Side-chain changes in a minibinder against an Asp23/Gls24 family protein

The target is an Asp23/Gls24 family envelope stress response protein from Veillonellaceae: MDRNNERFSYVVRSAAVADVVQAAVKTVSYVALCDTRRVRVRQRENEAVVTIRIAVQEGKSVRTAALQVQQAAVRALQSLPTATRWTVQVNVEDLFPEAAG

The starting binder has 83 residues: SMSEKEIKERAEKIRKRLIEVFGPLGLEFQGSSIDEEGNEVYYFYDAERDIRFKVVLKDGRLEVEFNDPKRNIGARVKFRDLS

The two are predicted to dock like this:
């Protein structure tokens, strides 16, 4: 049904986008959002760029974590009832220790 | 100035730390330089994924950056003592 609204512009509020992204990131257990500005959204009529800044647990692949977060966020955003084309950028900016050493 | 042997020894130590942080990567040492502030800079390449790493050694700590614009991911991390 992704073409039902192709002639209309839809804007999902940035707070709703951030909530969806935060829920998606929580599904990746060795990843956390950074403390400051965690999700930034830039929207236009039919496209949006979402930038996610994360921390990754030491001992995990930083690259794999970034890709997994990206995939989870894209899937979650695509479930929203909108025709928006989502681009997700993931930046790893911090590391945190393993819980059990 | 550093000898070639000293550069290769430091590059190998840095490569091991990158693997600890980023996971098992095929990292080939590409060379080193000195930046405008006098810091040692080391370059590595992951041929399997075609990703380049730039590592700056500052006061015994590493600042590591890679960007992969084709996949819209990046990293910029500083290694710190977490023990």
């Amino acid at each position: 049904m992704d073409r039902n609204n192709e002639r209309f512009s839809y804007v999902v509020r940035s707070a709703a986008v951030a909530d969806v992204v935060q829920a998606a990131v929580k599904t990746v257990s060795y990843v956390a959002l950074c403390d400051t500005r965690r999700v930034r959204v830039r929207q236009r009529e039919n496209e949006a760029v979402v930038t996610i800044r994360i921390a990754v647990q030491e001992g995990k692949s930083v690259r794999t974590a970034a890709l997994q977060v990206q995939q989870a966020a894209v899937r979650a955003l695509q479930s929203l009832p909108t025709a928006t084309r989502w681009t997700v950028q993931v930046n790893v900016e911090d590391l945190f220790p393993e819980a059990a050493g | 100035s550093m000898s070639e042997k000293e550069i290769k020894e430091r590059a190998e130590k840095i490569r091991k730390r990158l693997i600890e942080v980023f996971g098992p990567l095929g990292l080939e040492f590409q060379g080193s330089s000195i930046d405008e502030e006098g810091n040692e800079v080391y370059y590595f390449y992951d041929a399997e994924r075609d990703i380049r790493f730039k590592v700056v050694l500052k006061d015994g700590r590493l600042e590591v950056e890679f960007n992969d614009p084709k996949r819209n991911i990046g990293a910029r991390v500083k290694f710190r003592d977490l023990s």

The site on the target comprises a helix bearing Val62, Arg63, Ala66, Leu67 and Gln70, the preceding loop residues Lys60 and Ser61, and a mostly extended stretch from Thr87 to Leu95. The binder's fifth strand pairs with this stretch through backbone hydrogen bonds, while its first helix lies near target Ser61 and Val62.

Nothing here is measured in the laboratory: all structures are predicted, and each effect is judged by how the modelled interface scores. Each design is compared with the parent sequence, the best so far, and its changes are kept only if it is superior.

The first design changes binder Val21 to Ile and Phe22 to Tyr, and predicted binding is weaker. In the parent's first helix, Val21 grazes target Lys60, Val62 and Leu95, while Phe22 rests on Val62 and makes a backbone hydrogen bond to Ser61. The variant cannot be placed reliably, so its contacts offer no explanation.

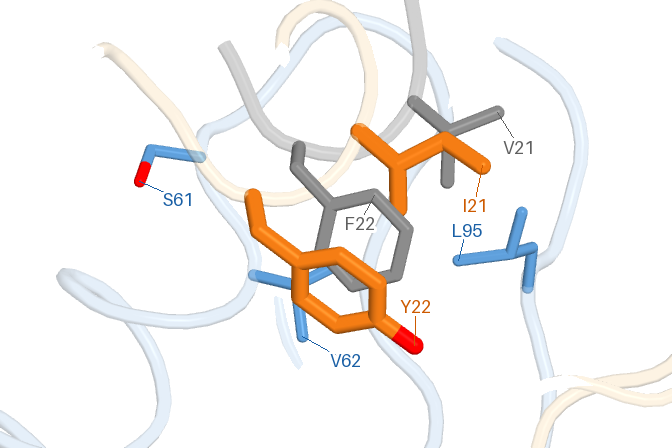
Val21 to Ile and Phe22 to Tyr, with old side chains gray, new ones orange, and target Ser61, Val62 and Leu95 blue. Dashes in these pictures mark polar contacts in a single prediction; a bond that most other predictions lack is treated as absent in the text.

Changing binder Ala75 to Tyr and Arg76 to Phe is predicted to weaken binding greatly. Both sit in the fifth strand, where Ala75 touches target Val92 and Arg76 pairs with its backbone. No dependable complex emerges, perhaps because an added ring holds the strands apart.

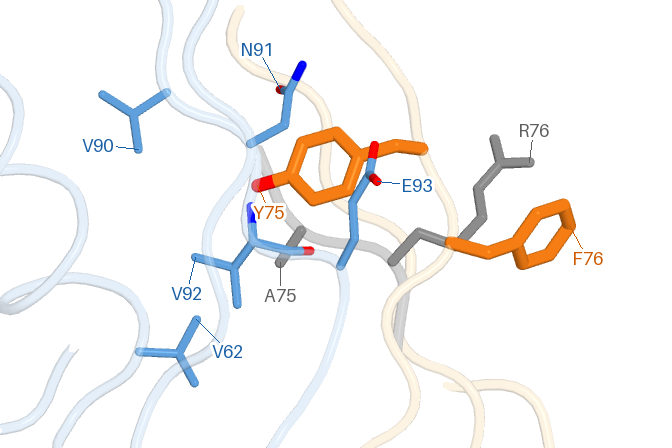
Ala75 to Tyr and Arg76 to Phe, overlaid on the parent pose near target Val62 and Val92.

With binder Phe22 changed to Arg and Ala75 to Tyr, computed binding goes down sharply. The original residues meet target Val62 and Val92, respectively, and the variant's position is uncertain. Either a charge beside the first valine or extra bulk beside the second could be responsible.

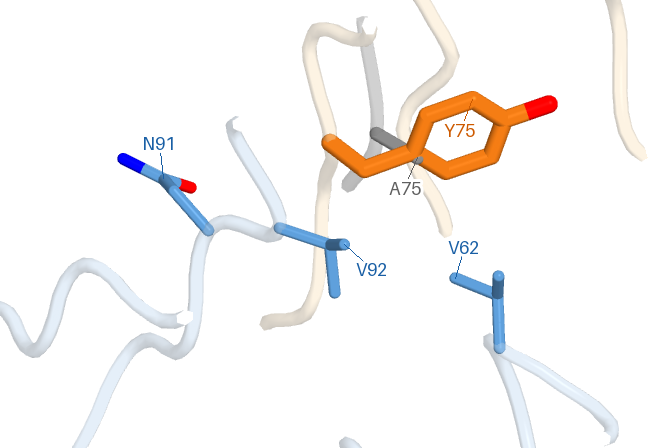
Ala75 to Tyr beside target Val62, Asn91 and Val92.

A design changing binder Arg76 to Ala and Val77 to Tyr is inferior by the score. Val77 lies along target Val92 through Leu95. Alanine can in principle keep the backbone bond of Arg76, so the large tyrosine is the likelier cause, although there is no reliable structure to confirm this.

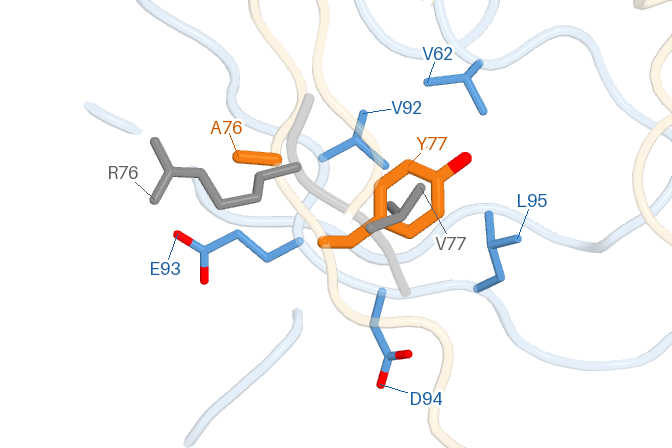
Arg76 to Ala and Val77 to Tyr near target Val62 and Val92 through Leu95.

Changing binder Phe22 to Tyr and Arg49 to Gln is predicted to be neutral. Tyrosine keeps the contacts with target Ser61 and Val62. In a binder loop, glutamine replaces a positive charge near target Arg63 with a hydrogen bond to it. This looks favorable, yet the pair brings no net gain and is not kept; the effects may be negligible or may cancel.

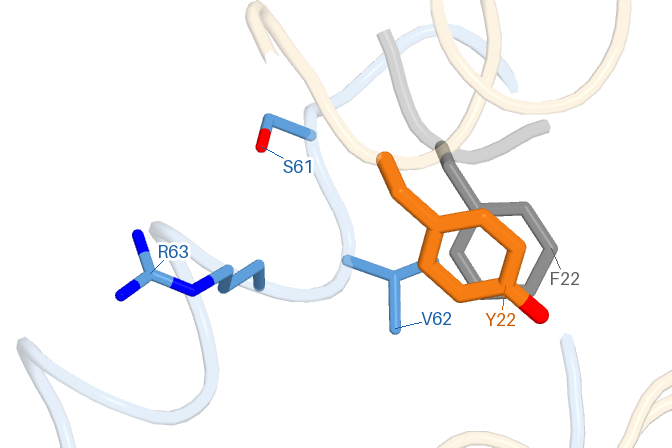
Phe22 to Tyr beside target Ser61, Val62 and Arg63.

The single change of binder Val21 to Phe is predicted to be deleterious. Valine only brushes the target, but enlarging it leaves the docking uncertain. Together with the earlier isoleucine design, this suggests that a light contact need not mean spare room.

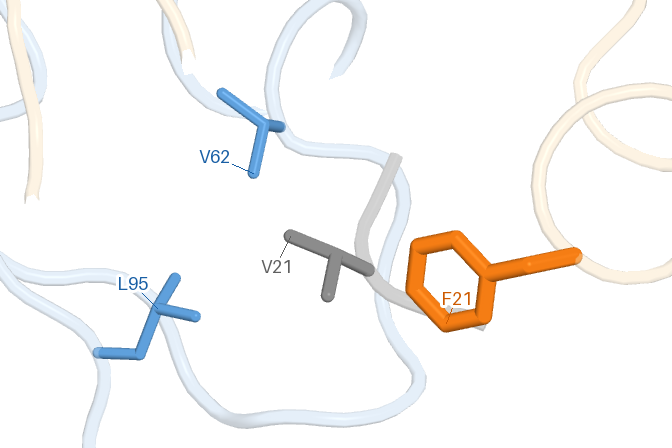
Val21 to Phe, overlaid on the parent pose near target Val62 and Leu95.

When binder Ala75 changes to Met and Val77 to Asn, predicted binding is much weaker. Both original side chains lie against target Val92, and the variant finds no convincing fit. Methionine may crowd this nonpolar surface, while asparagine may bury an amide without a partner.

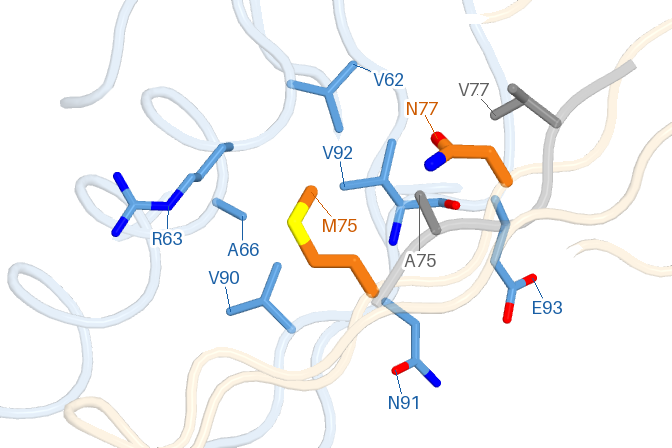
Ala75 to Met and Val77 to Asn near target Val62, Ala66, Val90 and Val92.

Changing binder Ala75 to Trp gives a design far inferior by the score. A methyl group against target Val92 becomes a double ring, and the complex is no longer modelled with confidence. This isolated change implies that space is tight here, consistent with the designs containing Tyr75 or Met75.

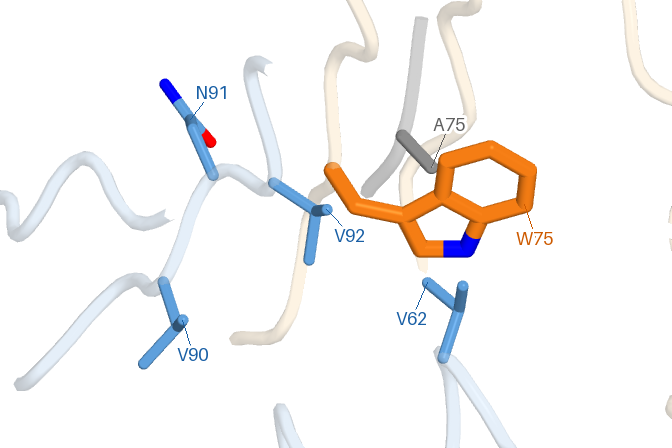
Ala75 to Trp beside target Val62, Val90, Asn91 and Val92.

Computed binding is essentially unchanged when binder Leu82 changes to Thr. Neither residue makes lasting contact with the target from this terminal loop, which probably explains the indifference. The parent sequence keeps leucine.

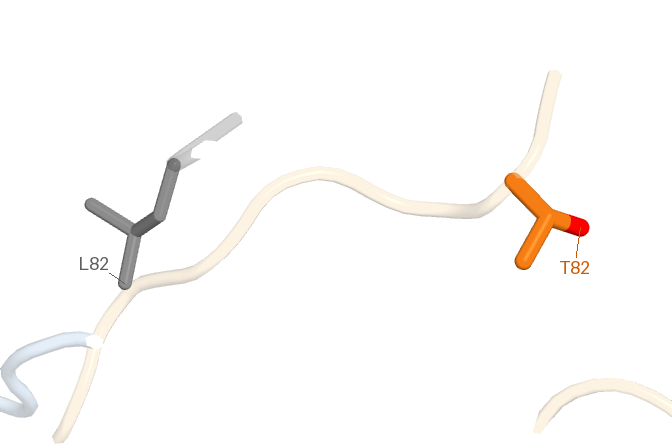
Leu82 to Thr, with the parent overlaid on the new pose and no target residue close enough to draw.

Changing binder Arg71 to Pro and Ile73 to Thr is predicted to be strongly deleterious. Arg71, in the loop before the fifth strand, touches target Leu67 and makes a backbone hydrogen bond to Gln70; binder Ile73 covers target Ala66 and Leu67. The new contacts are uncertain, but proline may distort the loop, and threonine offers less nonpolar surface.

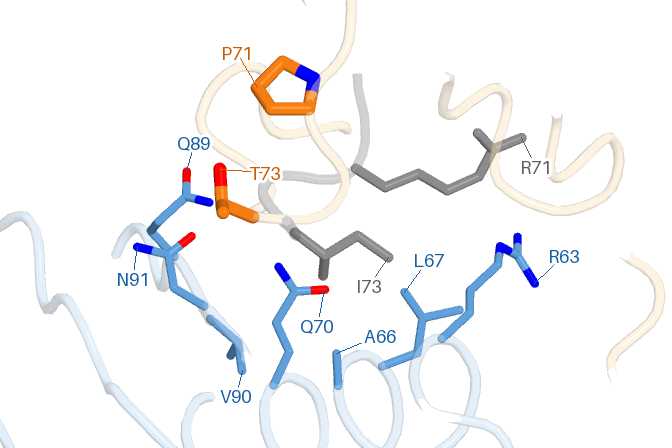
Arg71 to Pro and Ile73 to Thr, overlaid on the parent pose near target Ala66, Leu67 and Gln70.

Changing binder Asn72 to His and Val77 to Leu is predicted to strengthen binding greatly. Histidine keeps asparagine's contacts with target Gln89 and Val90, adding packing against Thr87 and a backbone hydrogen bond to Gln89. Leucine still lies along target Val92 through Leu95 but also reaches Val62, spanning strand and helix. Elsewhere, binder Phe22 gains a backbone bond with target Arg63, and binder Ile51 and Phe66 settle against that arginine. Fuller packing plausibly explains the gain, though neither change can be credited alone. Both enter the parent sequence.

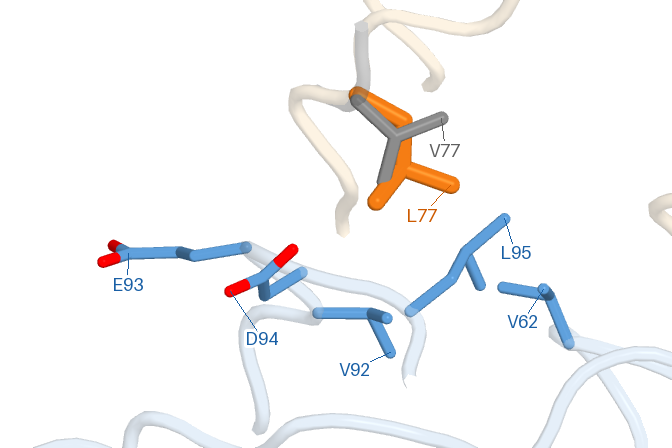
Val77 to Leu beside target Val62 and Val92 through Leu95.

With binder Arg71 changed to Glu, computed binding goes up. The contacts with target Leu67 and Gln70 persist, but this loop position no longer holds a positive charge near target Arg63. No new salt bridge appears, so a better overall match of charges is the likely reason. Glu71 is carried forward.

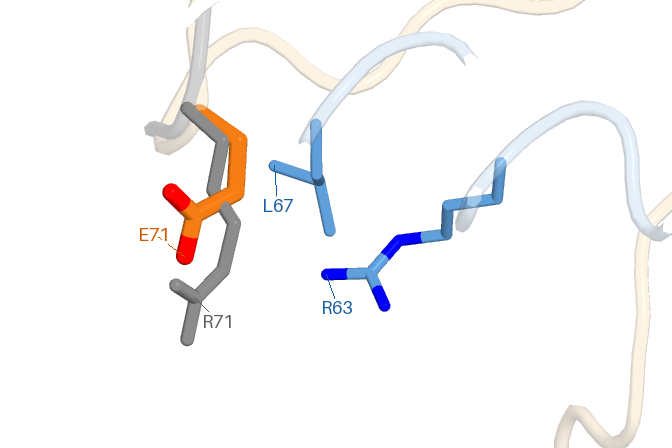
Arg71 to Glu beside target Arg63 and Leu67.

Predicted binding is far weaker when binder Leu77 changes to Arg and Phe79 to Leu. In the parent, Leu77 meets target Val62, Val92 and Leu95, and Phe79 also leans on Leu95. The variant has no well-defined placement. A charge probably suits this nonpolar patch poorly, and losing the ring may add to the cost.

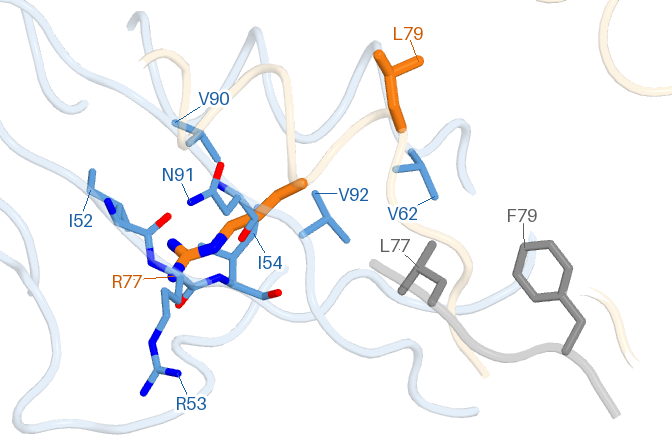
Leu77 to Arg and Phe79 to Leu, overlaid on the parent pose near target Ile54, Val62 and Val92.

A design changing binder Asp68 to Glu and Gly74 to Asn is superior by the score. In the fourth strand, the longer glutamate keeps the salt bridge to target Arg63 and now also lies against it. Asparagine preserves glycine's backbone bonds to target Val90 and Val92 and adds a hydrogen bond to Asn91. These gains apparently outweigh the losses: binder Ile51 and Ile73 no longer touch target Arg63, and binder His72 gives up its hydrogen bond to target Gln89. Both changes join the parent sequence.

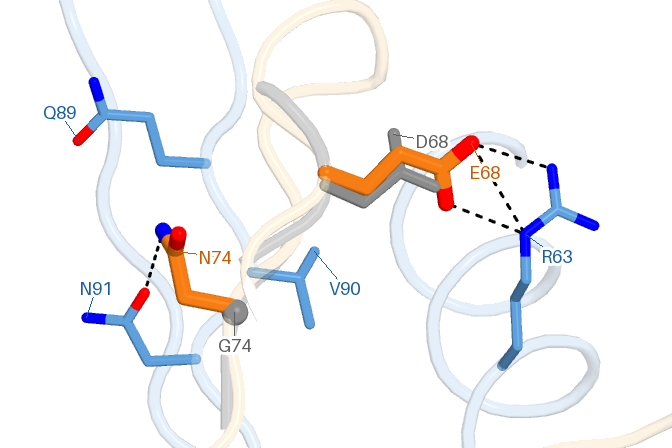
Asp68 to Glu and Gly74 to Asn near target Arg63, Val90 and Asn91.

Changing binder Phe22 to Leu and Glu71 to Met sends computed binding steeply down. Leucine fails to maintain phenylalanine's contacts with target Ser61 through Arg63, and methionine keeps the bond to target Gln70 but leaves Leu67. Binder Val21, Phe66 and Ala75 also lose contacts with target Val62, Arg63 and Val92, respectively, suggesting a general loosening.

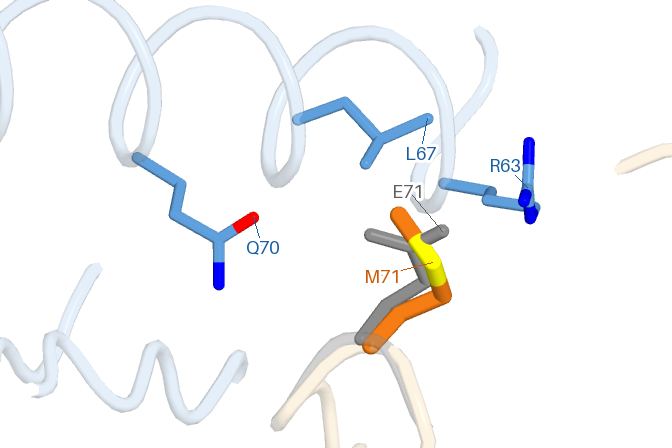
Glu71 to Met near target Arg63, Leu67 and Gln70.

Pairing binder Glu71 to Met with His72 to Ser is predicted to weaken binding greatly. Methionine again loses target Leu67, while the short serine retains target Gln89 and Val90 but misses Thr87. Binder Leu77 also parts from target Val62. Since the backbone bonds at both changed positions survive, the loss probably lies in side-chain packing or charge.

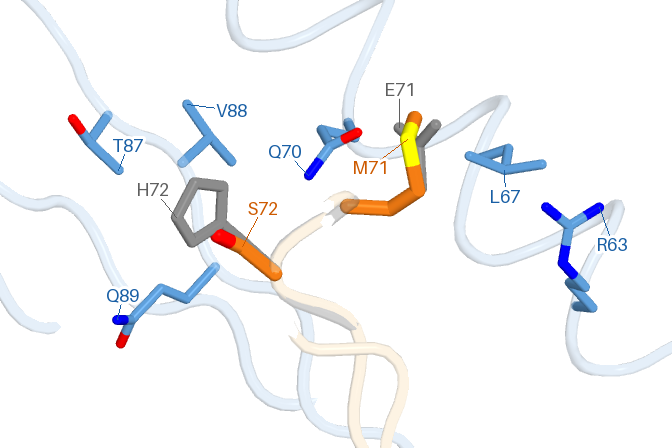
Glu71 to Met and His72 to Ser near target Leu67, Gln70, Thr87 and Gln89.

On its own, binder Glu71 to Ile is predicted to be deleterious. Isoleucine keeps the contacts with target Leu67 and Gln70, although binder Leu77 slips from target Val62. Glutamate thus outranks both a positive and a nonpolar residue here, which suggests that negative charge near target Arg63 is itself useful.

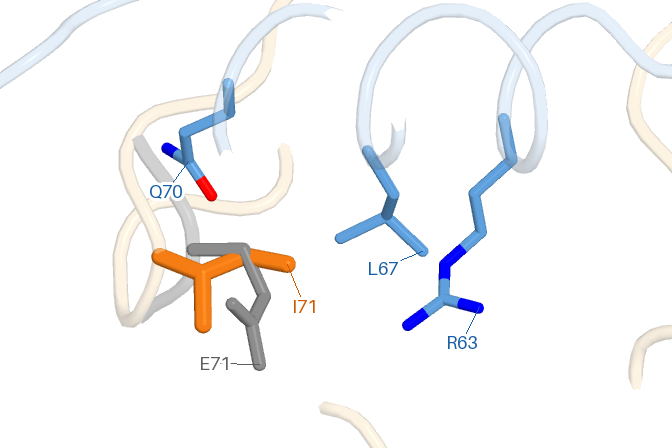
Glu71 to Ile beside target Arg63, Leu67 and Gln70.

When binder Gly23 changes to His and Asn74 to Asp, the design is far inferior by the score. Gly23 skims target Ser61 from a loop, and Asn74 hydrogen-bonds to target Asn91. Without a trustworthy model of the variant, the cause remains open: histidine may strain the loop, or aspartate, whose charged side chain cannot donate a hydrogen bond, may be a poorer partner.

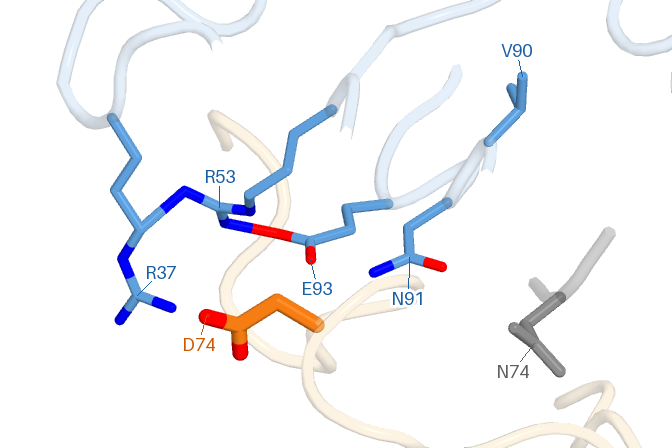
Asn74 to Asp, overlaid on the parent pose near target Arg53, Asn91 and Glu93.

With binder Phe66 changed to Ser and Glu71 to Asn, predicted binding is much weaker. The pair removes a ring that lies against target Arg63 and the acidic side chain that touches target Leu67. Either loss could matter, and the variant's contacts cannot be assigned reliably.

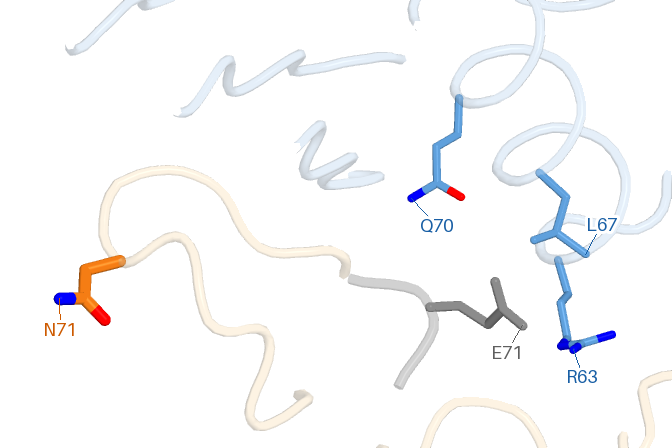
Glu71 to Asn, overlaid on the parent pose near target Arg63, Leu67 and Gln70.

The best design combines Asp68 to Glu, Arg71 to Glu, Asn72 to His, Gly74 to Asn and Val77 to Leu, and its predicted binding is far stronger than that of the start, with a confidently modelled interface.

Its sequence is: SMSEKEIKERAEKIRKRLIEVFGPLGLEFQGSSIDEEGNEVYYFYDAERDIRFKVVLKDGRLEVEFNEPKEHINARLKFRDLS

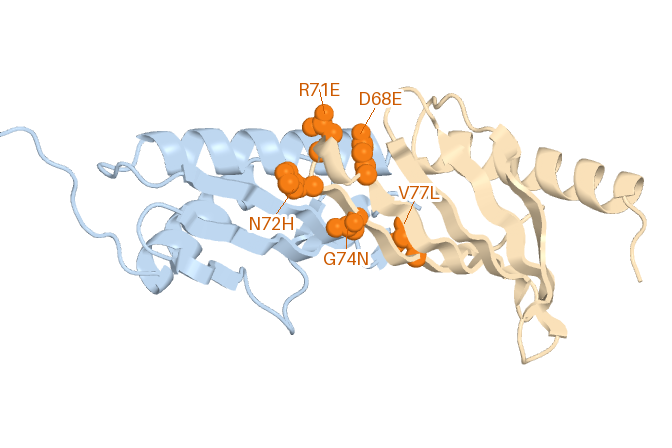
The final complex, with the target pale blue, the binder pale orange, and side chains that differ from the start as orange spheres.

Against this target, the predictions favor a binder strand whose positions 72, 74 and 76 pair with the backbone of target Val90 and Val92. Along it they favor a small Ala75 and nonpolar residues at 73, 77 and 79, with Leu77 long enough to reach target Val62. Binder His72 and Asn74 add contacts to target Thr87 and Asn91, although they, like Leu77 and Glu68, show their benefit only in paired changes.

At the target helix, the predictions favor aromatic rings at binder positions 22 and 66 and glutamates at 68 and 71 around target Arg63. The clearest things to avoid are bulky side chains at binder positions 75 and 21, and arginine or isoleucine in place of Glu71. Paired changes also argue, less directly, against polar or charged residues at 73 and 77, aspartate at 74, and smaller side chains at 22, 66 and 72.